# A nanobody against a DUF3303 domain-containing protein

The target is a bacterial DUF3303 domain-containing protein.

Target sequence: MQTYIVHWQFPDQESHMQGAEAFAGFVEGGCEGDEFDGFKVLNRVVNPEGANGWAIVESSNHQNIWKWSSIWVDNFGVEIEVTPVLTDKEFLSVHKEIAAASN

Starting nanobody, numbered sequentially along the chain: QVQLVESGGGLVQAGGSLRLSCAASGSFRILLEMGWYRQAPGKQRDFLAVIRRRGRTNYADSVKGRFTISRDNAKNTAYLQMNSLKVEDTAVYYCAALVISGGILDYWGQGTQVTVSS

Everything said here about structures and binding comes from computational prediction, not from measurement.

## CDR1 and the target helices

The first mutant, Ile30Val, shortened a CDR1 side chain that lay against target Gln18, Ala22 and Phe76. Predicted binding was essentially unchanged, and the starting design remained the parent. Valine touched target Glu21 and Ala22, so reaching Phe76 from here appeared optional.

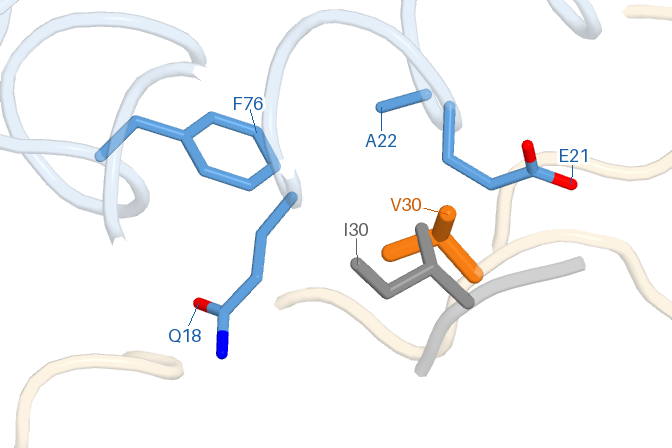
Ile30Val with target Gln18, Glu21, Ala22 and Phe76; close-ups show the old side chain in gray, the new one in orange and target residues in blue. Dashes in these pictures mark polar contacts in a single prediction; the discussion ignores those that don't recur across predictions.

Leu32Tyr replaced a leucine nestled against target Ile71, Asn75 and Phe76. The mutant underperformed in silico and was dropped. It could not be placed reliably on the target, perhaps because a rigid ring with a hydroxyl fitted this largely nonpolar patch poorly.

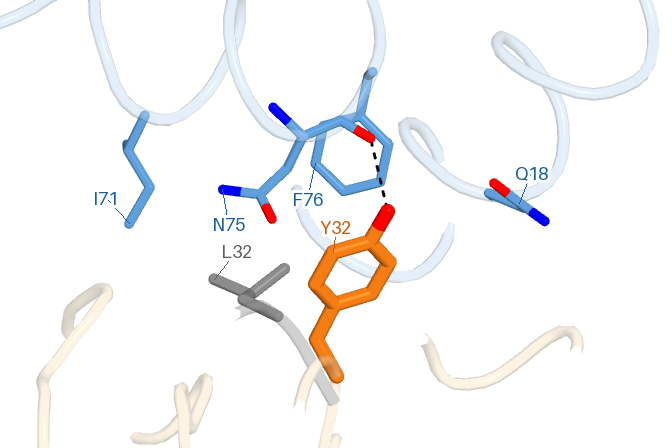
Leu32Tyr with target Gln18, Ile71, Asn75 and Phe76.

Next door, Glu33Ser altered a residue that hydrogen-bonded to target Asn75. Binding was predicted to weaken, so glutamate stayed. The binding geometry became uncertain; serine may have been too short to make the same polar contact.

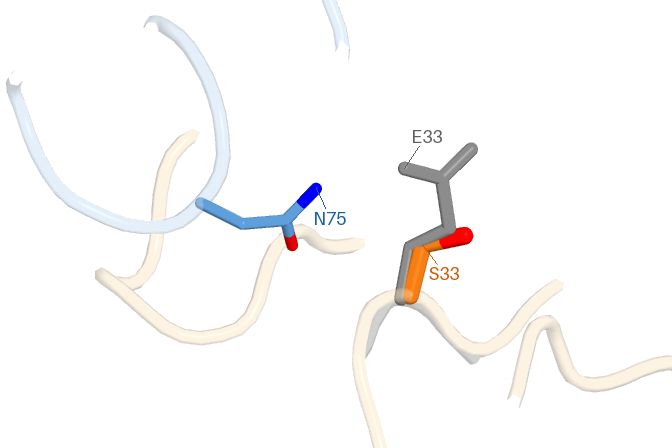
Glu33Ser with target Asn75.

Leu32Gln put an amide in place of the leucine facing target Ile71, Asn75 and Phe76. This was predicted to destabilize the complex and was not kept. No dependable arrangement emerged. Glutamine is near leucine in size but costly to strip of water, so together with the tyrosine result it suggested a preference for a nonpolar side chain.

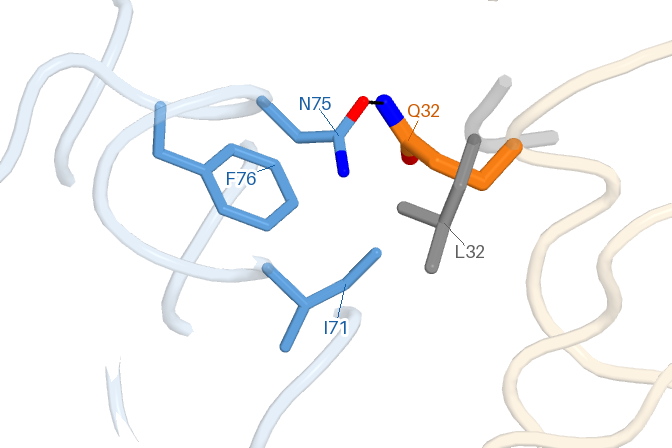
Leu32Gln with target Ile71, Asn75 and Phe76.

## CDR2 and CDR3 at the interface

Arg54Leu/Gly102Arg changed two loops at once. In CDR2, Arg54 had rested on target Asn75, Phe76 and Gly77, while Gly102 in CDR3 only grazed target Gly25 and Gly29. The double mutant outperformed the parent in silico and took its place. Leu54 lay against target Asp74, Asn75 and Phe76, and Arg102 reached target Glu28, bringing positive charge near an acid. Meanwhile, the nanobody's Glu33 lost its hydrogen bond to target Asn75, and its Leu98 eased away from target Ile71. This mutant alone could not show which substitution helped.

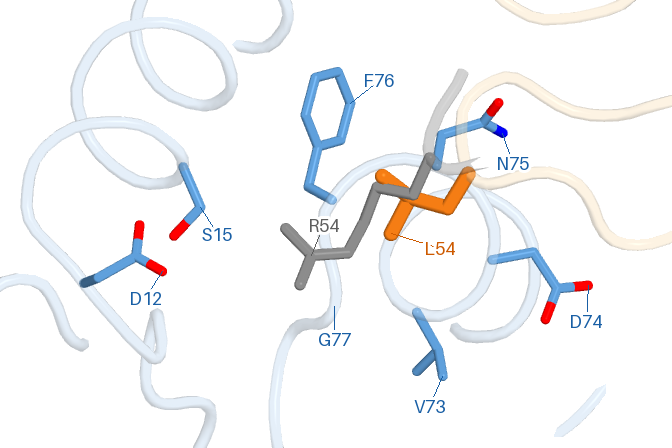
Arg54Leu with nearby target residues, including Asp74, Asn75, Phe76 and Gly77.

Ile100Phe enlarged a CDR3 residue that sat against target Ala22 and Gly25. It was predicted to bind much more weakly and was discarded. The model found no convincing fit. Such small target residues let a partner come close to the helix, probably too close for a bulky ring.

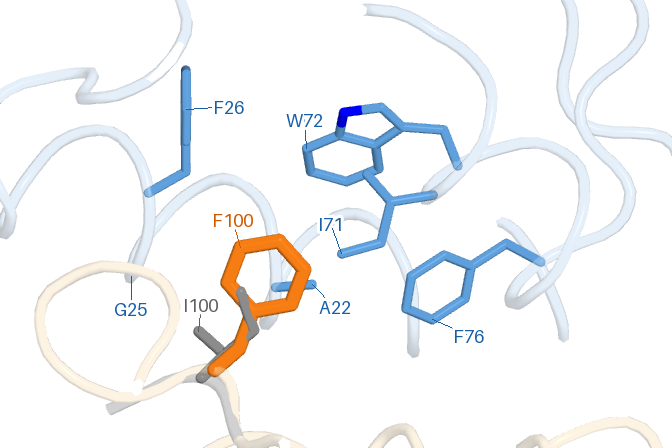
Ile100Phe with target Ala22, Gly25, Phe26, Ile71, Trp72 and Phe76.

Leu98Asn made a polar residue of one that now only brushed target Ile71. It performed on a par with the parent in silico, and leucine was retained. Asparagine made equally marginal contact, which likely explained the indifference.

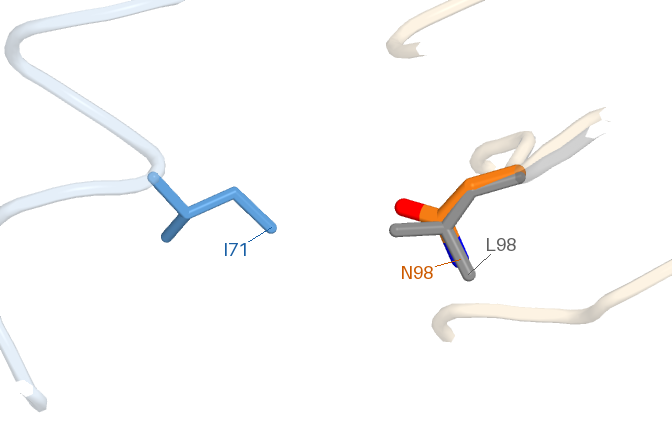
Leu98Asn with target Ile71.

Gly103Ser added a side chain where the nanobody's backbone hydrogen-bonded to the backbone of target Gly25. The prediction was a strongly destabilized complex, so glycine stayed. The nanobody no longer docked with any certainty. Two backbones this close may leave no room for a side chain, or the loop may need angles that only glycine adopts easily.

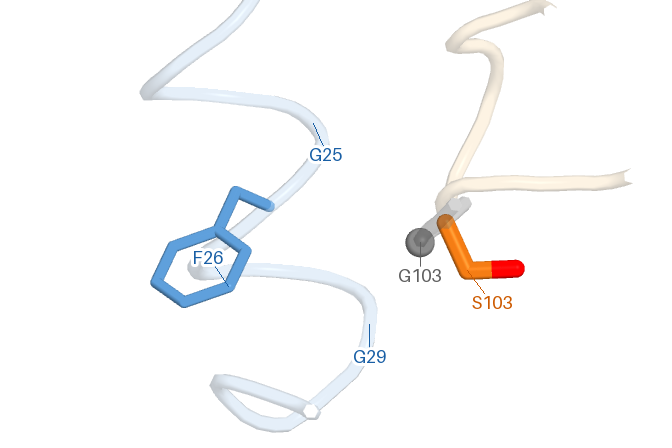
Gly103Ser with target Gly25, Phe26 and Gly29.

Leu54Arg reversed an earlier substitution, removing the leucine beside target Asp74, Asn75 and Phe76 while keeping the nanobody's Arg102. Predicted binding held steady, and the parent kept Leu54. Arginine hydrogen-bonded to target Ser15 and touched Asn75, Phe76 and Gly77, while the nanobody's Glu33 regained hydrogen bonding to target Asn75. Since the reversal cost nothing apparent, Gly102Arg was the likelier source of the earlier gain.

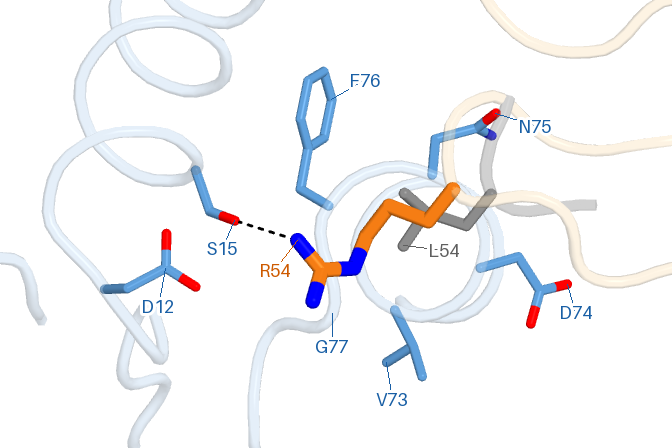
Leu54Arg with nearby target residues, including Ser15, Asn75, Phe76 and Gly77.

Ile100Leu/Gly103Ile combined a reshaped side chain over target Ala22 and Gly25 with a branched one at the backbone hydrogen bond to Gly25. The pair underperformed badly in silico and was rejected. Its placement was unresolved. Losing the glycine could have been enough, given the serine result, so leucine at 100 could not be judged separately.

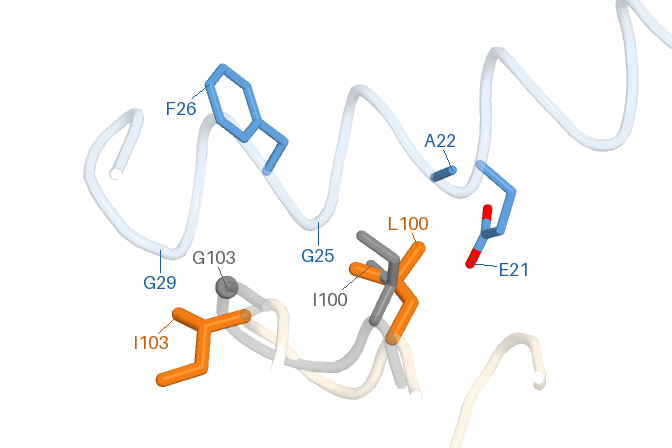
Ile100Leu/Gly103Ile with target Glu21, Ala22, Gly25, Phe26 and Gly29.

## Around target Glu21 and Glu28

Arg29Tyr replaced a CDR1 arginine that lay along target Glu21 and Gly25 and formed salt bridges with Glu21 and Glu28. Far weaker binding was predicted, and the parent stood. No trustworthy complex was modelled. Tyrosine offers surface area and a hydrogen-bond donor, but presumably could not replace a positive charge between these acids.

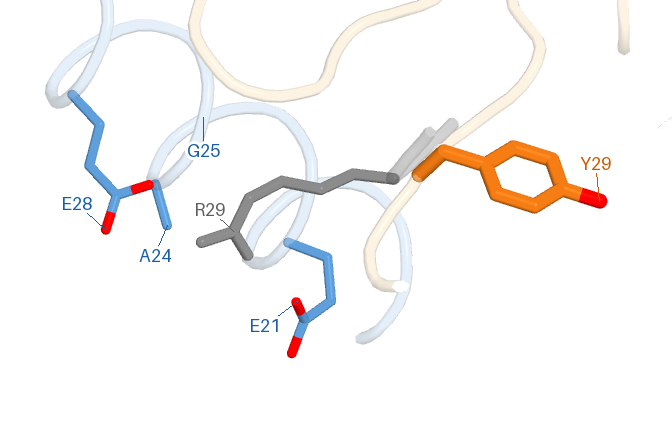
Arg29Tyr with target Glu21, Ala24, Gly25 and Glu28.

Arg29Gln put a flexible, neutral side chain at the site of the same salt bridges to target Glu21 and Glu28. It was predicted to destabilize the complex severely and was set aside. Its binding mode was also undefined. Similar outcomes from two such different neutral residues pointed to arginine's charge, and perhaps its reach, as the important features.

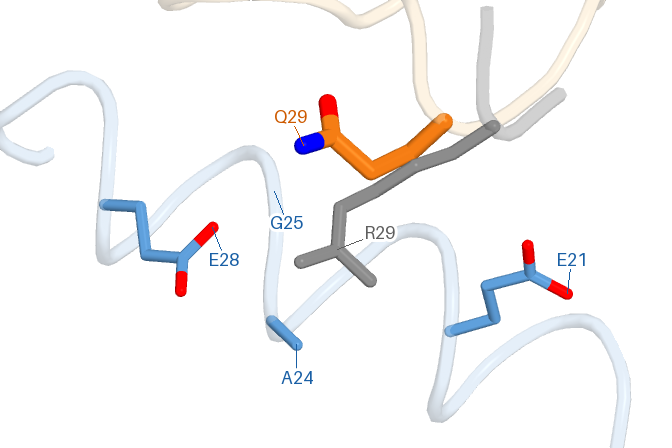
Arg29Gln with target Glu21, Ala24, Gly25 and Glu28.

## Around target Asp74 and Asn75

Arg52Phe exchanged a CDR2 arginine that touched target Asp74 and Asn75 and was salt-bridged to Asp74. The mutant was predicted to bind more tightly and became the parent. Phenylalanine lay against target Asp74, and the nanobody's Glu33 hydrogen-bonded to target Asn75 again, though those bonds had returned with Leu54Arg to no benefit. The contacts did not fully explain the gain. Possibly the salt bridge was redundant with the one from the nanobody's Arg56, and a ring covered this surface at a lower cost in flexibility.

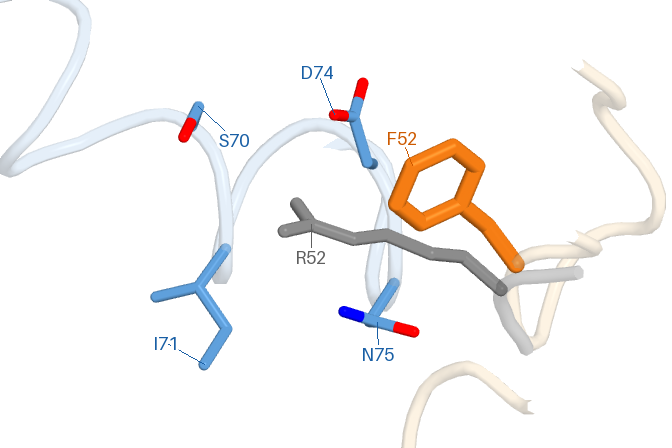
Arg52Phe with target Ser70, Ile71, Asp74 and Asn75.

Glu33Asp/Arg53Gly changed two nanobody residues that hydrogen-bonded to target Asn75; Arg53 also bonded to target Gln18 and leaned on Phe76. In silico, the mutant underperformed by a wide margin, and neither substitution was kept. The interface could not be modelled with confidence. Aspartate shortens the acid's reach, while glycine removes a whole side chain and loosens the loop, so either or both could have been responsible.

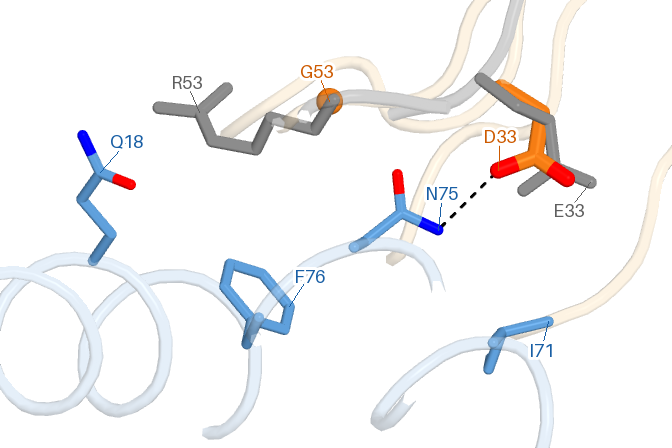
Glu33Asp/Arg53Gly with target Gln18, Ile71, Asn75 and Phe76.

## The surface around target Ala22 and Gly25

Ile30Phe introduced a ring where isoleucine met target Glu21, Ala22 and Phe76. Predicted stability stayed about level, so isoleucine remained. The ring kept those neighbours and added target Gln18. The nanobody's Arg29, Arg53 and Leu54 gained hydrogen bonds to the target backbone, although Arg29 lost its packing against target Glu21. The position seemed roomy, but the new contacts brought no net advantage.

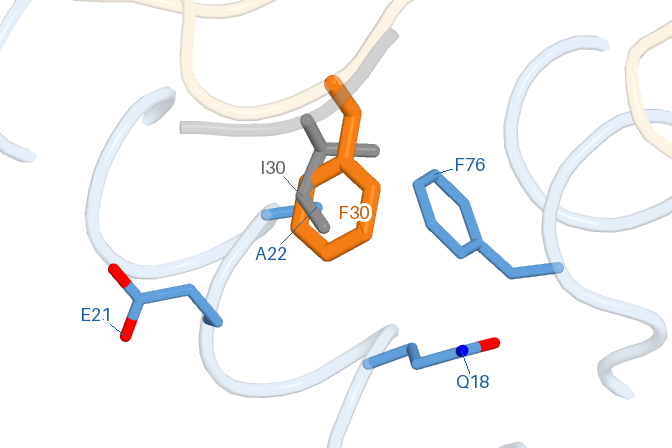
Ile30Phe with target Gln18, Glu21, Ala22 and Phe76.

Ile100Met placed an unbranched side chain where isoleucine contacted target Ala22 and Gly25. The substitution was predicted to stabilize the complex and was carried forward. Methionine kept those contacts and extended to target Phe26, which the nanobody's Ile104 relinquished; its Arg29 also settled against target Ala24. A slender, flexible chain could plausibly thread toward Phe26 where a rigid phenylalanine could not fit.

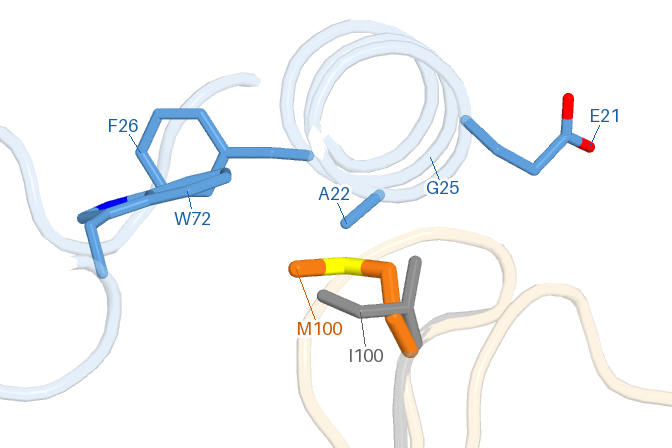
Ile100Met with target Glu21, Ala22, Gly25, Phe26 and Trp72.

Ser101Asp added negative charge at a CDR3 residue that scarcely met target Gly25. It made no appreciable difference in silico and was not adopted. Aspartate only skimmed target Gly25 and Phe26, while the nanobody's Met100 picked up target Trp72. Position 101 was probably too peripheral for the charge to matter.

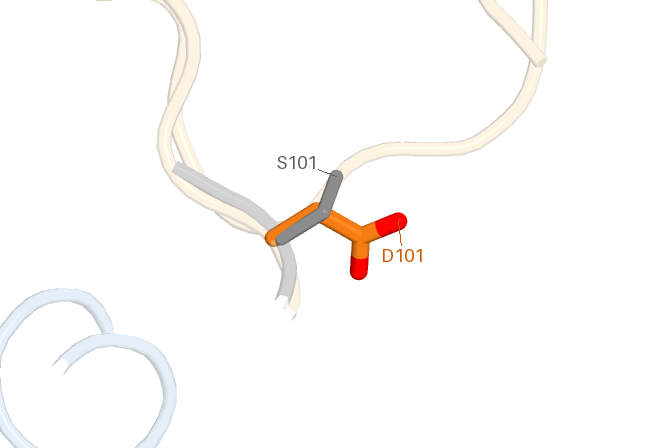
Ser101Asp, with no target residue close enough to be drawn.

Ile30Leu moved the branch point of the side chain facing target Glu21, Ala22 and Phe76. The mutant was predicted to bind about as tightly as the parent, which was retained. Leucine kept the same neighbours, and the nanobody's Arg102 formed a salt bridge with target Glu28. Like valine and phenylalanine, it suggested that position 30 accepted hydrophobic residues of various shapes.

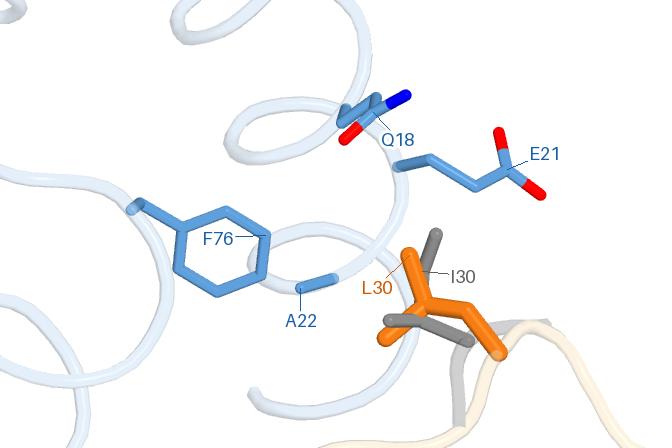
Ile30Leu with target Gln18, Glu21, Ala22 and Phe76.

## CDR2 beside target Phe76

Leu54Arg was tried again, now in the parent carrying Phe52 and Met100, where leucine touched target Asn75 and Phe76. The prediction hardly moved, and leucine stayed. Arginine again hydrogen-bonded to target Ser15 and lay along Asn75, Phe76 and Gly77, while the nanobody's Ile30 lost contact with target Glu21. Arginine's long hydrocarbon stem may have covered this spot about as well as leucine.

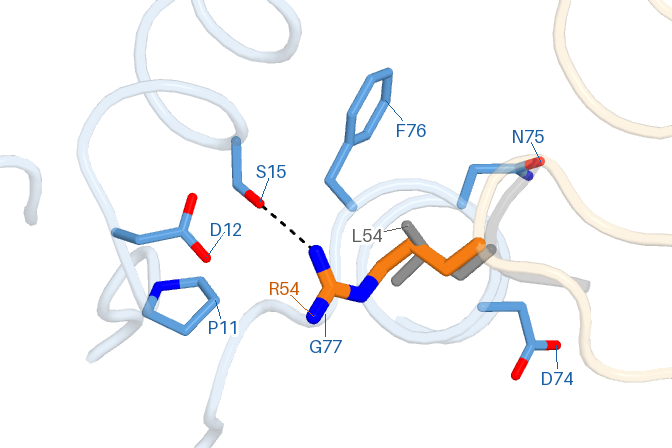
Leu54Arg with nearby target residues, including Ser15, Asp74, Asn75, Phe76 and Gly77.

## What this target wants from a binder

The best design carried Arg52Phe/Arg54Leu/Ile100Met/Gly102Arg. It far outperformed the starting nanobody in silico, with a confidently predicted interface.

Final sequence: QVQLVESGGGLVQAGGSLRLSCAASGSFRILLEMGWYRQAPGKQRDFLAVIFRLGRTNYADSVKGRFTISRDNAKNTAYLQMNSLKVEDTAVYYCAALVMSRGILDYWGQGTQVTVSS

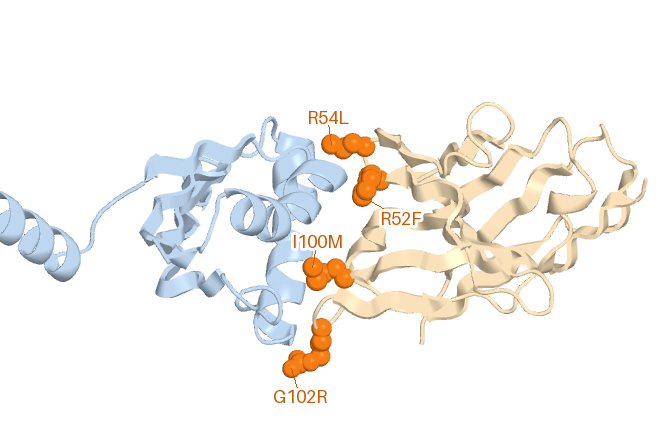
The whole final complex, with the target in pale blue, the nanobody in pale orange and side chains that differ from the start as orange spheres.

Along the target's Glu21–Glu28 stretch, the predictions favored positive charge and a close fit. In the nanobody, that meant Arg29 bridging the glutamates, probably Arg102 beside target Glu28, a flexible Met100 reaching target Phe26, and Gly103 meeting the backbone of target Gly25.

Across the target's Ile71–Phe76 stretch, they favored a nonpolar Leu32, an aromatic Phe52 and a Glu33 able to hydrogen-bond to target Asn75. The nanobody's Arg53, Arg56 and Ile104 also contributed modelled contacts, but none was tested alone. Nanobody positions 30, 54, 98 and 101 tolerated the alternatives tried, all of them hydrophobic in the case of 30.

The predictions argued against neutral replacements at nanobody position 29, tyrosine or glutamine at 32, serine at 33, phenylalanine at 100 and even a small side chain at 103. They also gave no reason to chase contacts for their own sake: extra hydrogen bonds sometimes changed nothing, and one predicted improvement gave up a salt bridge.